User: How can a nanobody grip a surface that mixes small hydrophobic patches with acidic side chains? The target is a glutaredoxin from Georgenia, and the site spans a helix and the neighboring strand.

Target: MSTSPARVTVVTAPGCPFYAGVVNTLDKLAERHDLTVIEVLAQTPEGMVLVDEFRPAMMPLVLVDGVYFSEGVLPAERLEQRLAETRSA

Starting nanobody: DVQLVESGGGLVQAGGSLRVSCAASGRTSKIYLVGWFRQAPGKEREFVAAIRVRIALPYYADSVKGRFTISRDSAKNTVYLQMNSLKPEDTAVYYCAASPNALINDYDSESKYDYWGQGTQVTVSS

Predicted complex (target, then binder):
Amino acid sequence: MSTSPARVTVVTAPGCPFYAGVVNTLDKLAERHDLTVIEVLAQTPEGMVLVDEFRPAMMPLVLVDGVYFSEGVLPAERLEQRLAETRSA
Amino acid sequence: DVQLVESGGGLVQAGGSLRVSCAASGRTSKIYLVGWFRQAPGKEREFVAAIRVRIALPYYADSVKGRFTISRDSAKNTVYLQMNSLKPEDTAVYYCAASPNALINDYDSESKYDYWGQGTQVTVSS
Repeated sequence: MSTSPARVTVVTAPGCPFYAGVVNTLDKLAERHDLTVIEVLAQTPEGMVLVDEFRPAMMPLVLVDGVYFSEGVLPAERLEQRLAETRSA
Repeated sequence: DVQLVESGGGLVQAGGSLRVSCAASGRTSKIYLVGWFRQAPGKEREFVAAIRVRIALPYYADSVKGRFTISRDSAKNTVYLQMNSLKPEDTAVYYCAASPNALINDYDSESKYDYWGQGTQVTVSS
């Protein structure tokens, strides 16, 4: 079955301490899953809309295919399970 | 080892566009970051753009933001740099570089890149 890559949106702010960890985790998951990453800065118009909608307590805010997934530290095992379920659905 | 070959350089008028390409061969499965650097005559080589190739996440130098777009075609092991609204100040040799380091915070540092191409000349006439 041919599917589009999962679109992971990372909303972040300058100096966010979890940003590098989130991106490195996504980079490693990309070894086994088809995904792309879109970075949105929270202070841009697009970022402000997302922050207003999801109201995260921590950055980065992570969305998978436009749906809230996590904030702060990225739960890698949970995301991998979500990505595997998407292919089986 | 990884070999990088740049192509697509040339002469273009100010305001014009040009796309340069970086084709990778060899042990490319371990490459996480591809970057473009440029060196004008008499100047130090400077960072232009980089992309995390597995997740297509780009980074840009402030001087090129909004004008240049880095992208990748994973099926062809090729990274592209689309250069629009070119200025004479963009004239340089453009080098492609690659890094096998998955945990990179310093994408704009030459020292983090292990593999380098020979460069392609881009000349922007006024």

Expert: It has to cover nonpolar groups while leaving the charges with partners or water. Numbering each chain sequentially, the starting binder's I55 and L57 lie against target V37, and I55 also pairs with its backbone. Binder R52 and R54 form salt bridges with target D27 and E31, while binder Y32 and Y59 hydrogen-bond to E31 and Y19, respectively. All structures and outcomes here come from computation, not from experiment.

User: What does R52→S/R54→T/N105→R do?

Expert: This design is predicted to bind more weakly, so the start remains the working design. Serine and threonine are short and neutral, unable to replace CDR2's salt bridges to target D27 and E31. That may explain it, but the pose is uncertain and CDR3 position 105 changes too.

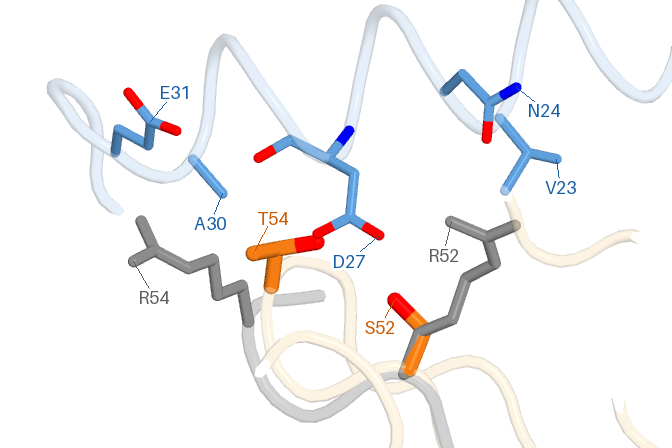
R52→S and R54→T, overlaid on the earlier pose near target V23, N24, D27 and E31, with old side chains gray, new ones orange and target residues blue. Only one of the repeated predictions is pictured each time, with dashes for its possible hydrogen bonds; the text follows the consensus of the predictions, so the two can differ.

User: And I55→M/Y59→M/I104→S?

Expert: These mutations are expected to reduce affinity and are dropped. No reliable pose emerges. Branched I55 fits against target D27, L35 and V37, where flexible methionine may settle less well. Position 59 also loses the hydroxyl suited to bonding with target Y19.

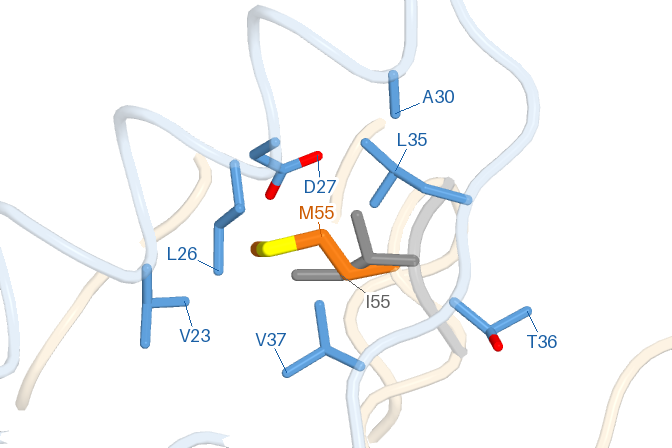
I55→M, overlaid on the earlier pose among target L26, D27, L35 and V37.

User: What about A102→T in CDR3?

Expert: It is predicted to strengthen binding, and this becomes the working design. Threonine, like alanine, only grazes target N24 and D27, and binder R54 loses its salt bridge to E31. The contacts do not explain the gain.

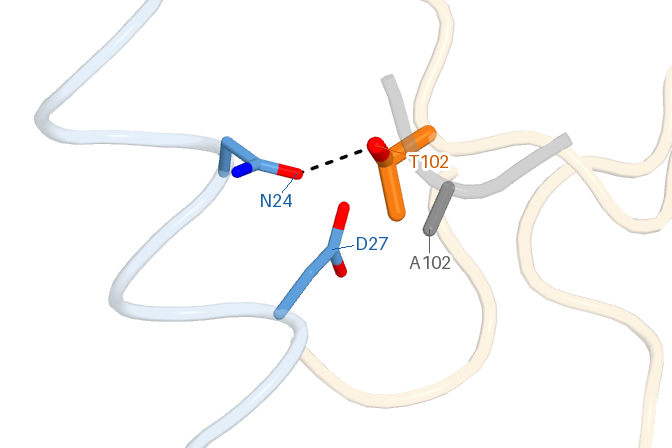
A102→T beside target N24 and D27.

User: Next door, L103→S?

Expert: The design is predicted to bind more weakly, so leucine stays. Binder L103 meets target N24 in the starting design but has no lasting contact in the working one. With the new pose unresolved, the cause is unclear.

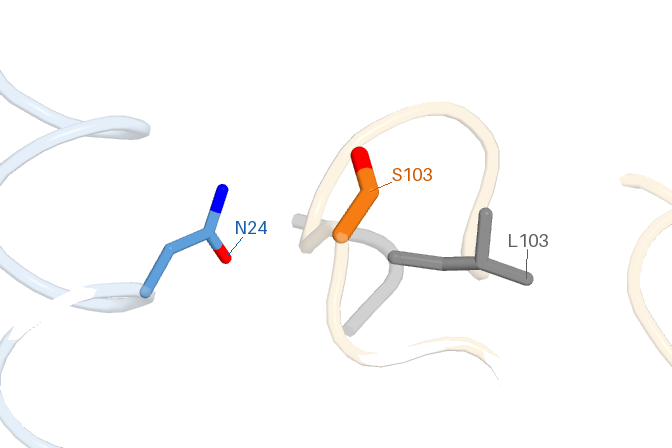
L103→S near target N24.

User: How does N105→A fare?

Expert: Reduced affinity is expected, and the mutation is not kept. Asparagine only brushes target A20. Alanine offers less reach and no amide, but there is no dependable pose to show whether either matters.

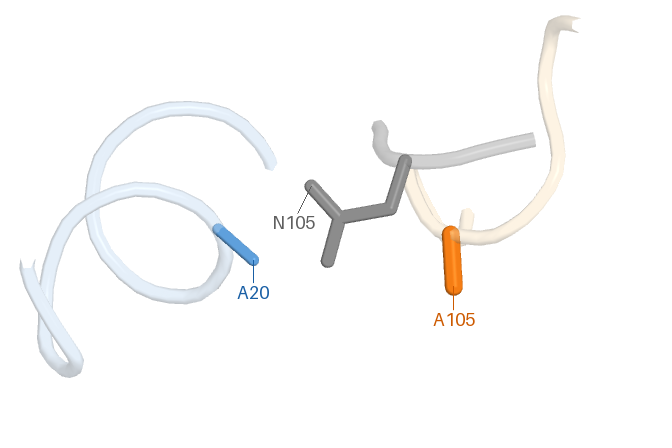
N105→A near target A20.

User: And N101→S/I104→V/N105→Y?

Expert: This design is predicted to bind more tightly and takes over as the working design. Binder V104 keeps isoleucine's contacts with target A20 and V23 and adds Y19. Binder Y105 rests against Y19 and A20, while position 101 stays off the target. Better coverage of this nonpolar patch plausibly helps, though no single mutation can be credited.

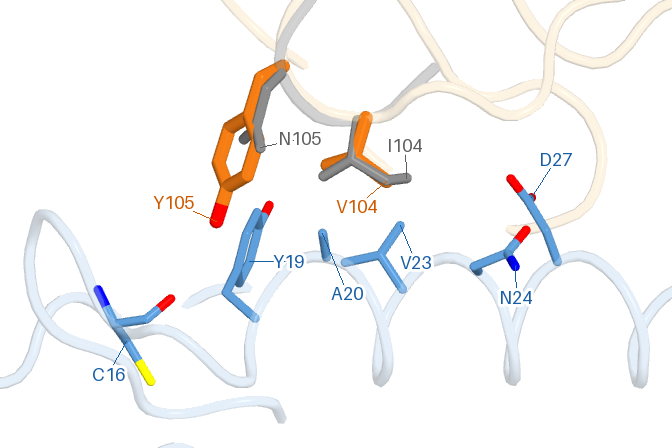
I104→V and N105→Y beside target Y19, A20 and V23.

User: What happens with V34→T/T102→R/Y105→N?

Expert: The combination is predicted to weaken binding and is set aside. Binder R102 reaches target K28 and forms a salt bridge with E31, and position 34 makes no contact either way. However, N105 gives up tyrosine's contact with target Y19, and binder I55 loses L26. The lost packing may outweigh an exposed charge pair.

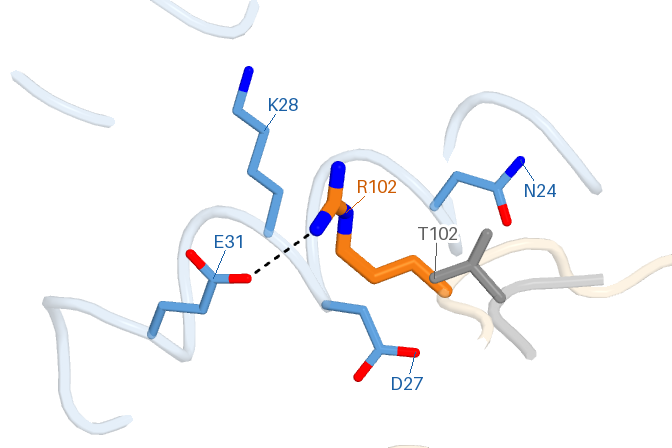
T102→R near target N24, D27, K28 and E31.

User: What about L33→T in CDR1?

Expert: It is expected to reduce affinity, so the working design stands. Neither side chain holds a contact with the target. Binder R52 actually gains hydrogen bonds to target N24 and the V23 backbone, and R54 regains its E31 salt bridge, so the contacts leave this result unexplained.

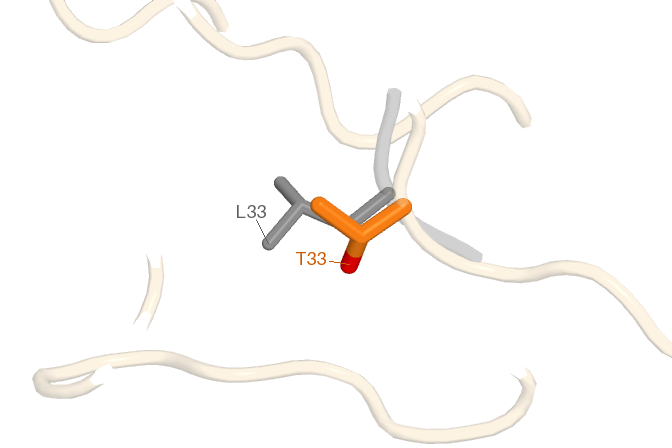
L33→T, with no target residue close enough to draw.

User: And S111→G?

Expert: Predicted binding is about the same, and serine stays. This CDR3 position makes no steady contact with the target as either residue.

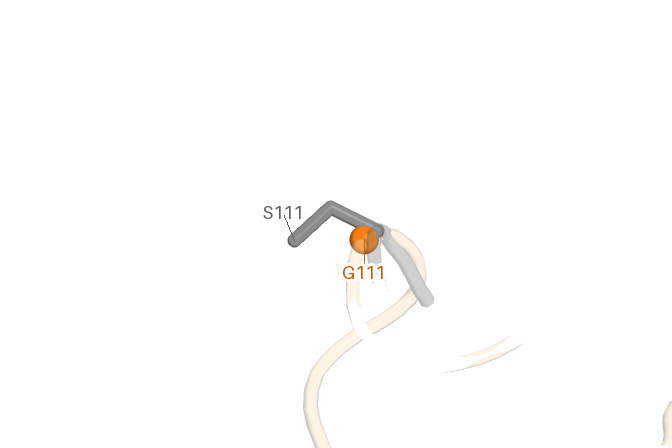
S111→G, with no target residue in range.

User: How about R54→Y/L57→H/V104→Y?

Expert: The design is predicted to bind much more weakly and is discarded. Its pose is uncertain. Polar histidine may suit target V23 and V37 less well than leucine does, and tyrosine may crowd the patch where binder V104 sits. R54 makes only glancing contacts beforehand.

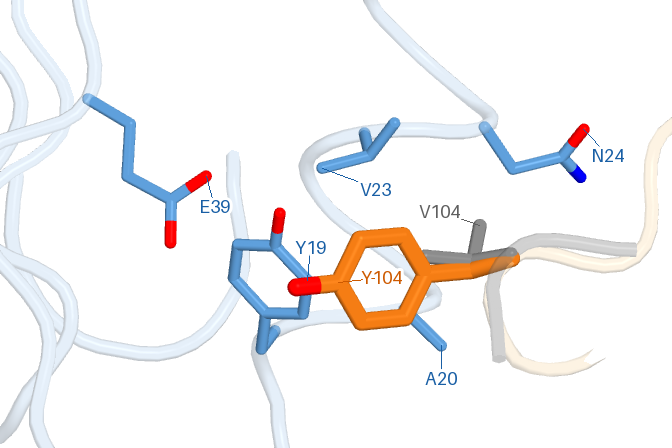
V104→Y, overlaid on the earlier pose by target Y19, A20 and V23.

User: What does A56→L/T102→L/Y105→I do?

Expert: A large drop in affinity is expected, so none is kept. The new leucines do find partners, L56 at target T36 and L102 at D27 and K28. But I105 merely skims A20, binder V104 loses Y19 and V23, and binder Y32 no longer lies against D27. Peripheral contacts apparently cannot compensate for loosening the grip on the helix.

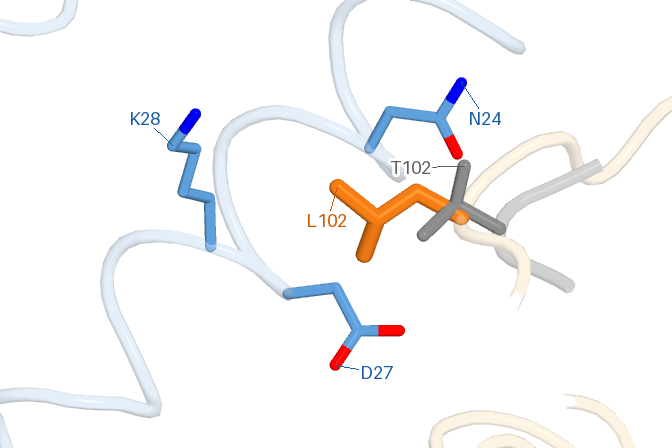
T102→L beside target N24, D27 and K28.

User: And A56→S/L57→R/Y105→N?

Expert: These are predicted to weaken binding greatly, leaving the working design unchanged. Arginine at 57 could in principle pair with target E39, but it would also bring charge beside V23 and V37. The ring covering target Y19 goes as well. Without a trustworthy pose, both explanations remain inferences.

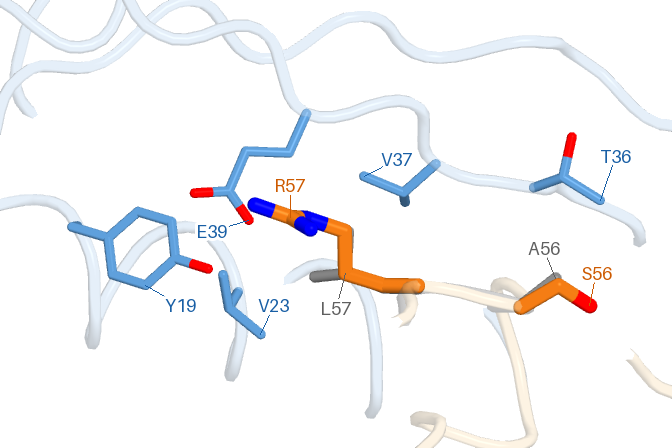
L57→R and A56→S, overlaid on the earlier pose near target V23, T36, V37 and E39.

User: What about the more conservative R52→K/L57→M/V104→T?

Expert: Much weaker binding is predicted, and the design is dropped. No clear pose forms. Lysine keeps the charge but lacks arginine's flat, multiply bonding group for target D27. Methionine alters the shape facing V37, and threonine puts a hydroxyl into the nonpolar patch. Any of these could contribute.

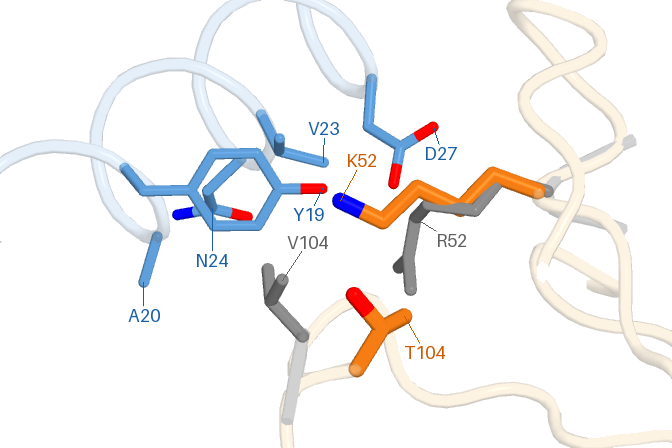
R52→K and V104→T, overlaid on the earlier pose near target Y19, A20, V23 and D27.

User: How does L103→S/S111→G/K112→F fare?

Expert: It is expected to enhance affinity and becomes the working design. None of these positions holds a target contact before or after, so an effect on CDR3 shape is only a guess. Singly, L103→S is unfavorable in an earlier background and S111→G is neutral, but K112→F is never seen alone.

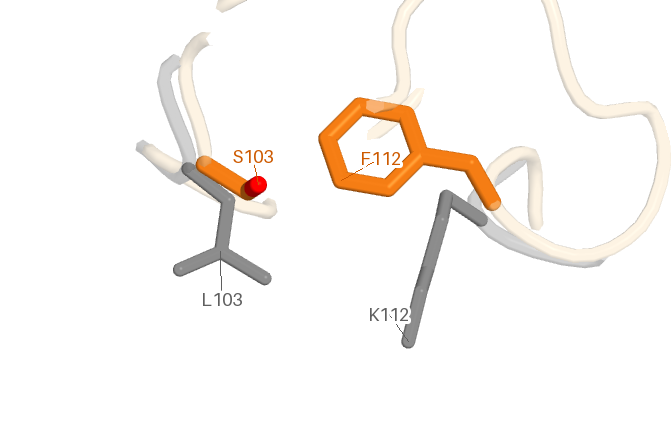
L103→S and K112→F, with no target residue near enough to show.

User: And Y32→F/T102→A/Y105→W?

Expert: This design is predicted to bind far more weakly and is not adopted. Phenylalanine lacks the hydroxyl for binder Y32's bond to target E31, alanine undoes an earlier favorable mutation, and tryptophan may be too bulky beside Y19 and A20. The pose is too uncertain to separate these possibilities.

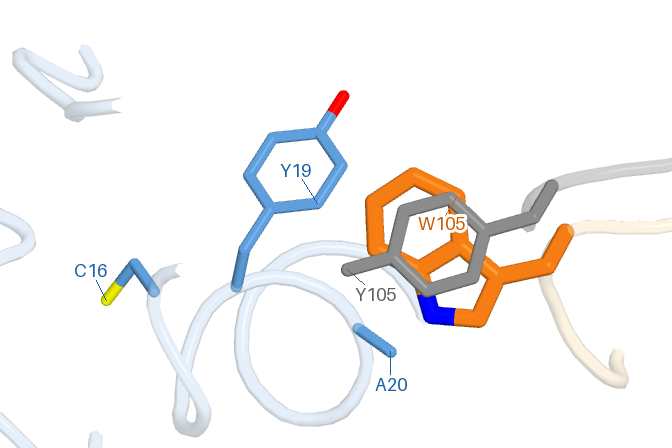
Y105→W near target C16, Y19 and A20.

User: What about K30→S/L33→T/V34→T?

Expert: Together they are predicted to strengthen binding, giving a new working design. These CDR1 positions stay off the target, yet binder R52 gains a hydrogen bond to target N24, and Y59 gains one to Y19. The effect is probably indirect and depends on context, since L33→T alone is unfavorable earlier.

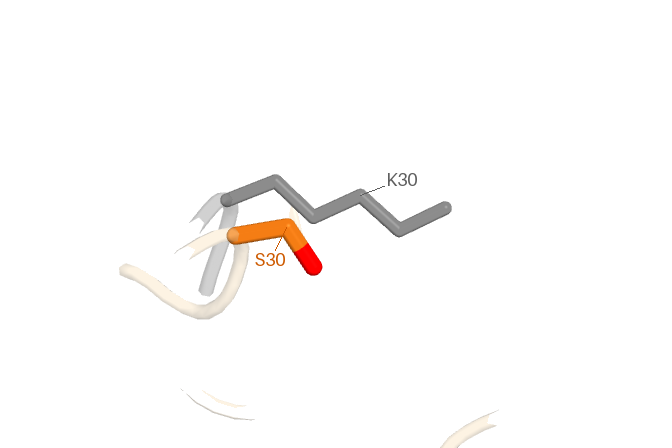
K30→S, with no target residue close enough to draw.

User: Which design is best overall?

Expert: That last one, which has a confidently modelled interface and is predicted to bind much more tightly than the start. It carries K30→S/L33→T/V34→T in CDR1 and N101→S/A102→T/L103→S/I104→V/N105→Y/S111→G/K112→F in CDR3.

Final nanobody: DVQLVESGGGLVQAGGSLRVSCAASGRTSSIYTTGWFRQAPGKEREFVAAIRVRIALPYYADSVKGRFTISRDSAKNTVYLQMNSLKPEDTAVYYCAASPSTSVYDYDSEGFYDYWGQGTQVTVSS

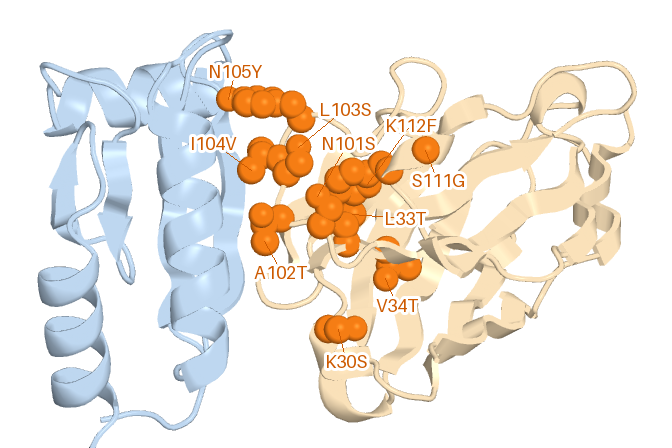
The final complex, with the target pale blue, the binder pale orange and side chains that differ from the start as orange spheres.

User: So what does this target want from a binder?

Expert: The predictions favor branched hydrophobic residues at binder 55 and 57, covering target V23, L26, L35 and V37, with a backbone hydrogen bond from I55 to V37. They favor compact valine at 104 and tyrosine at 105 over the patch around target Y19 and A20. On the polar side, they favor arginine at 52 for target D27 and N24, and tyrosines at 32 and 59 for E31 and Y19. Binder R54 lies against E31, but its salt bridge appears dispensable.

They disfavor designs that put polar groups at 57 or 104, add bulk at 104, replace Y105, or trade central packing for contacts at the rim. Most of that evidence comes from combined mutations, so individual preferences are tentative. Positions away from the target also shift predicted affinity, and are best judged in combination.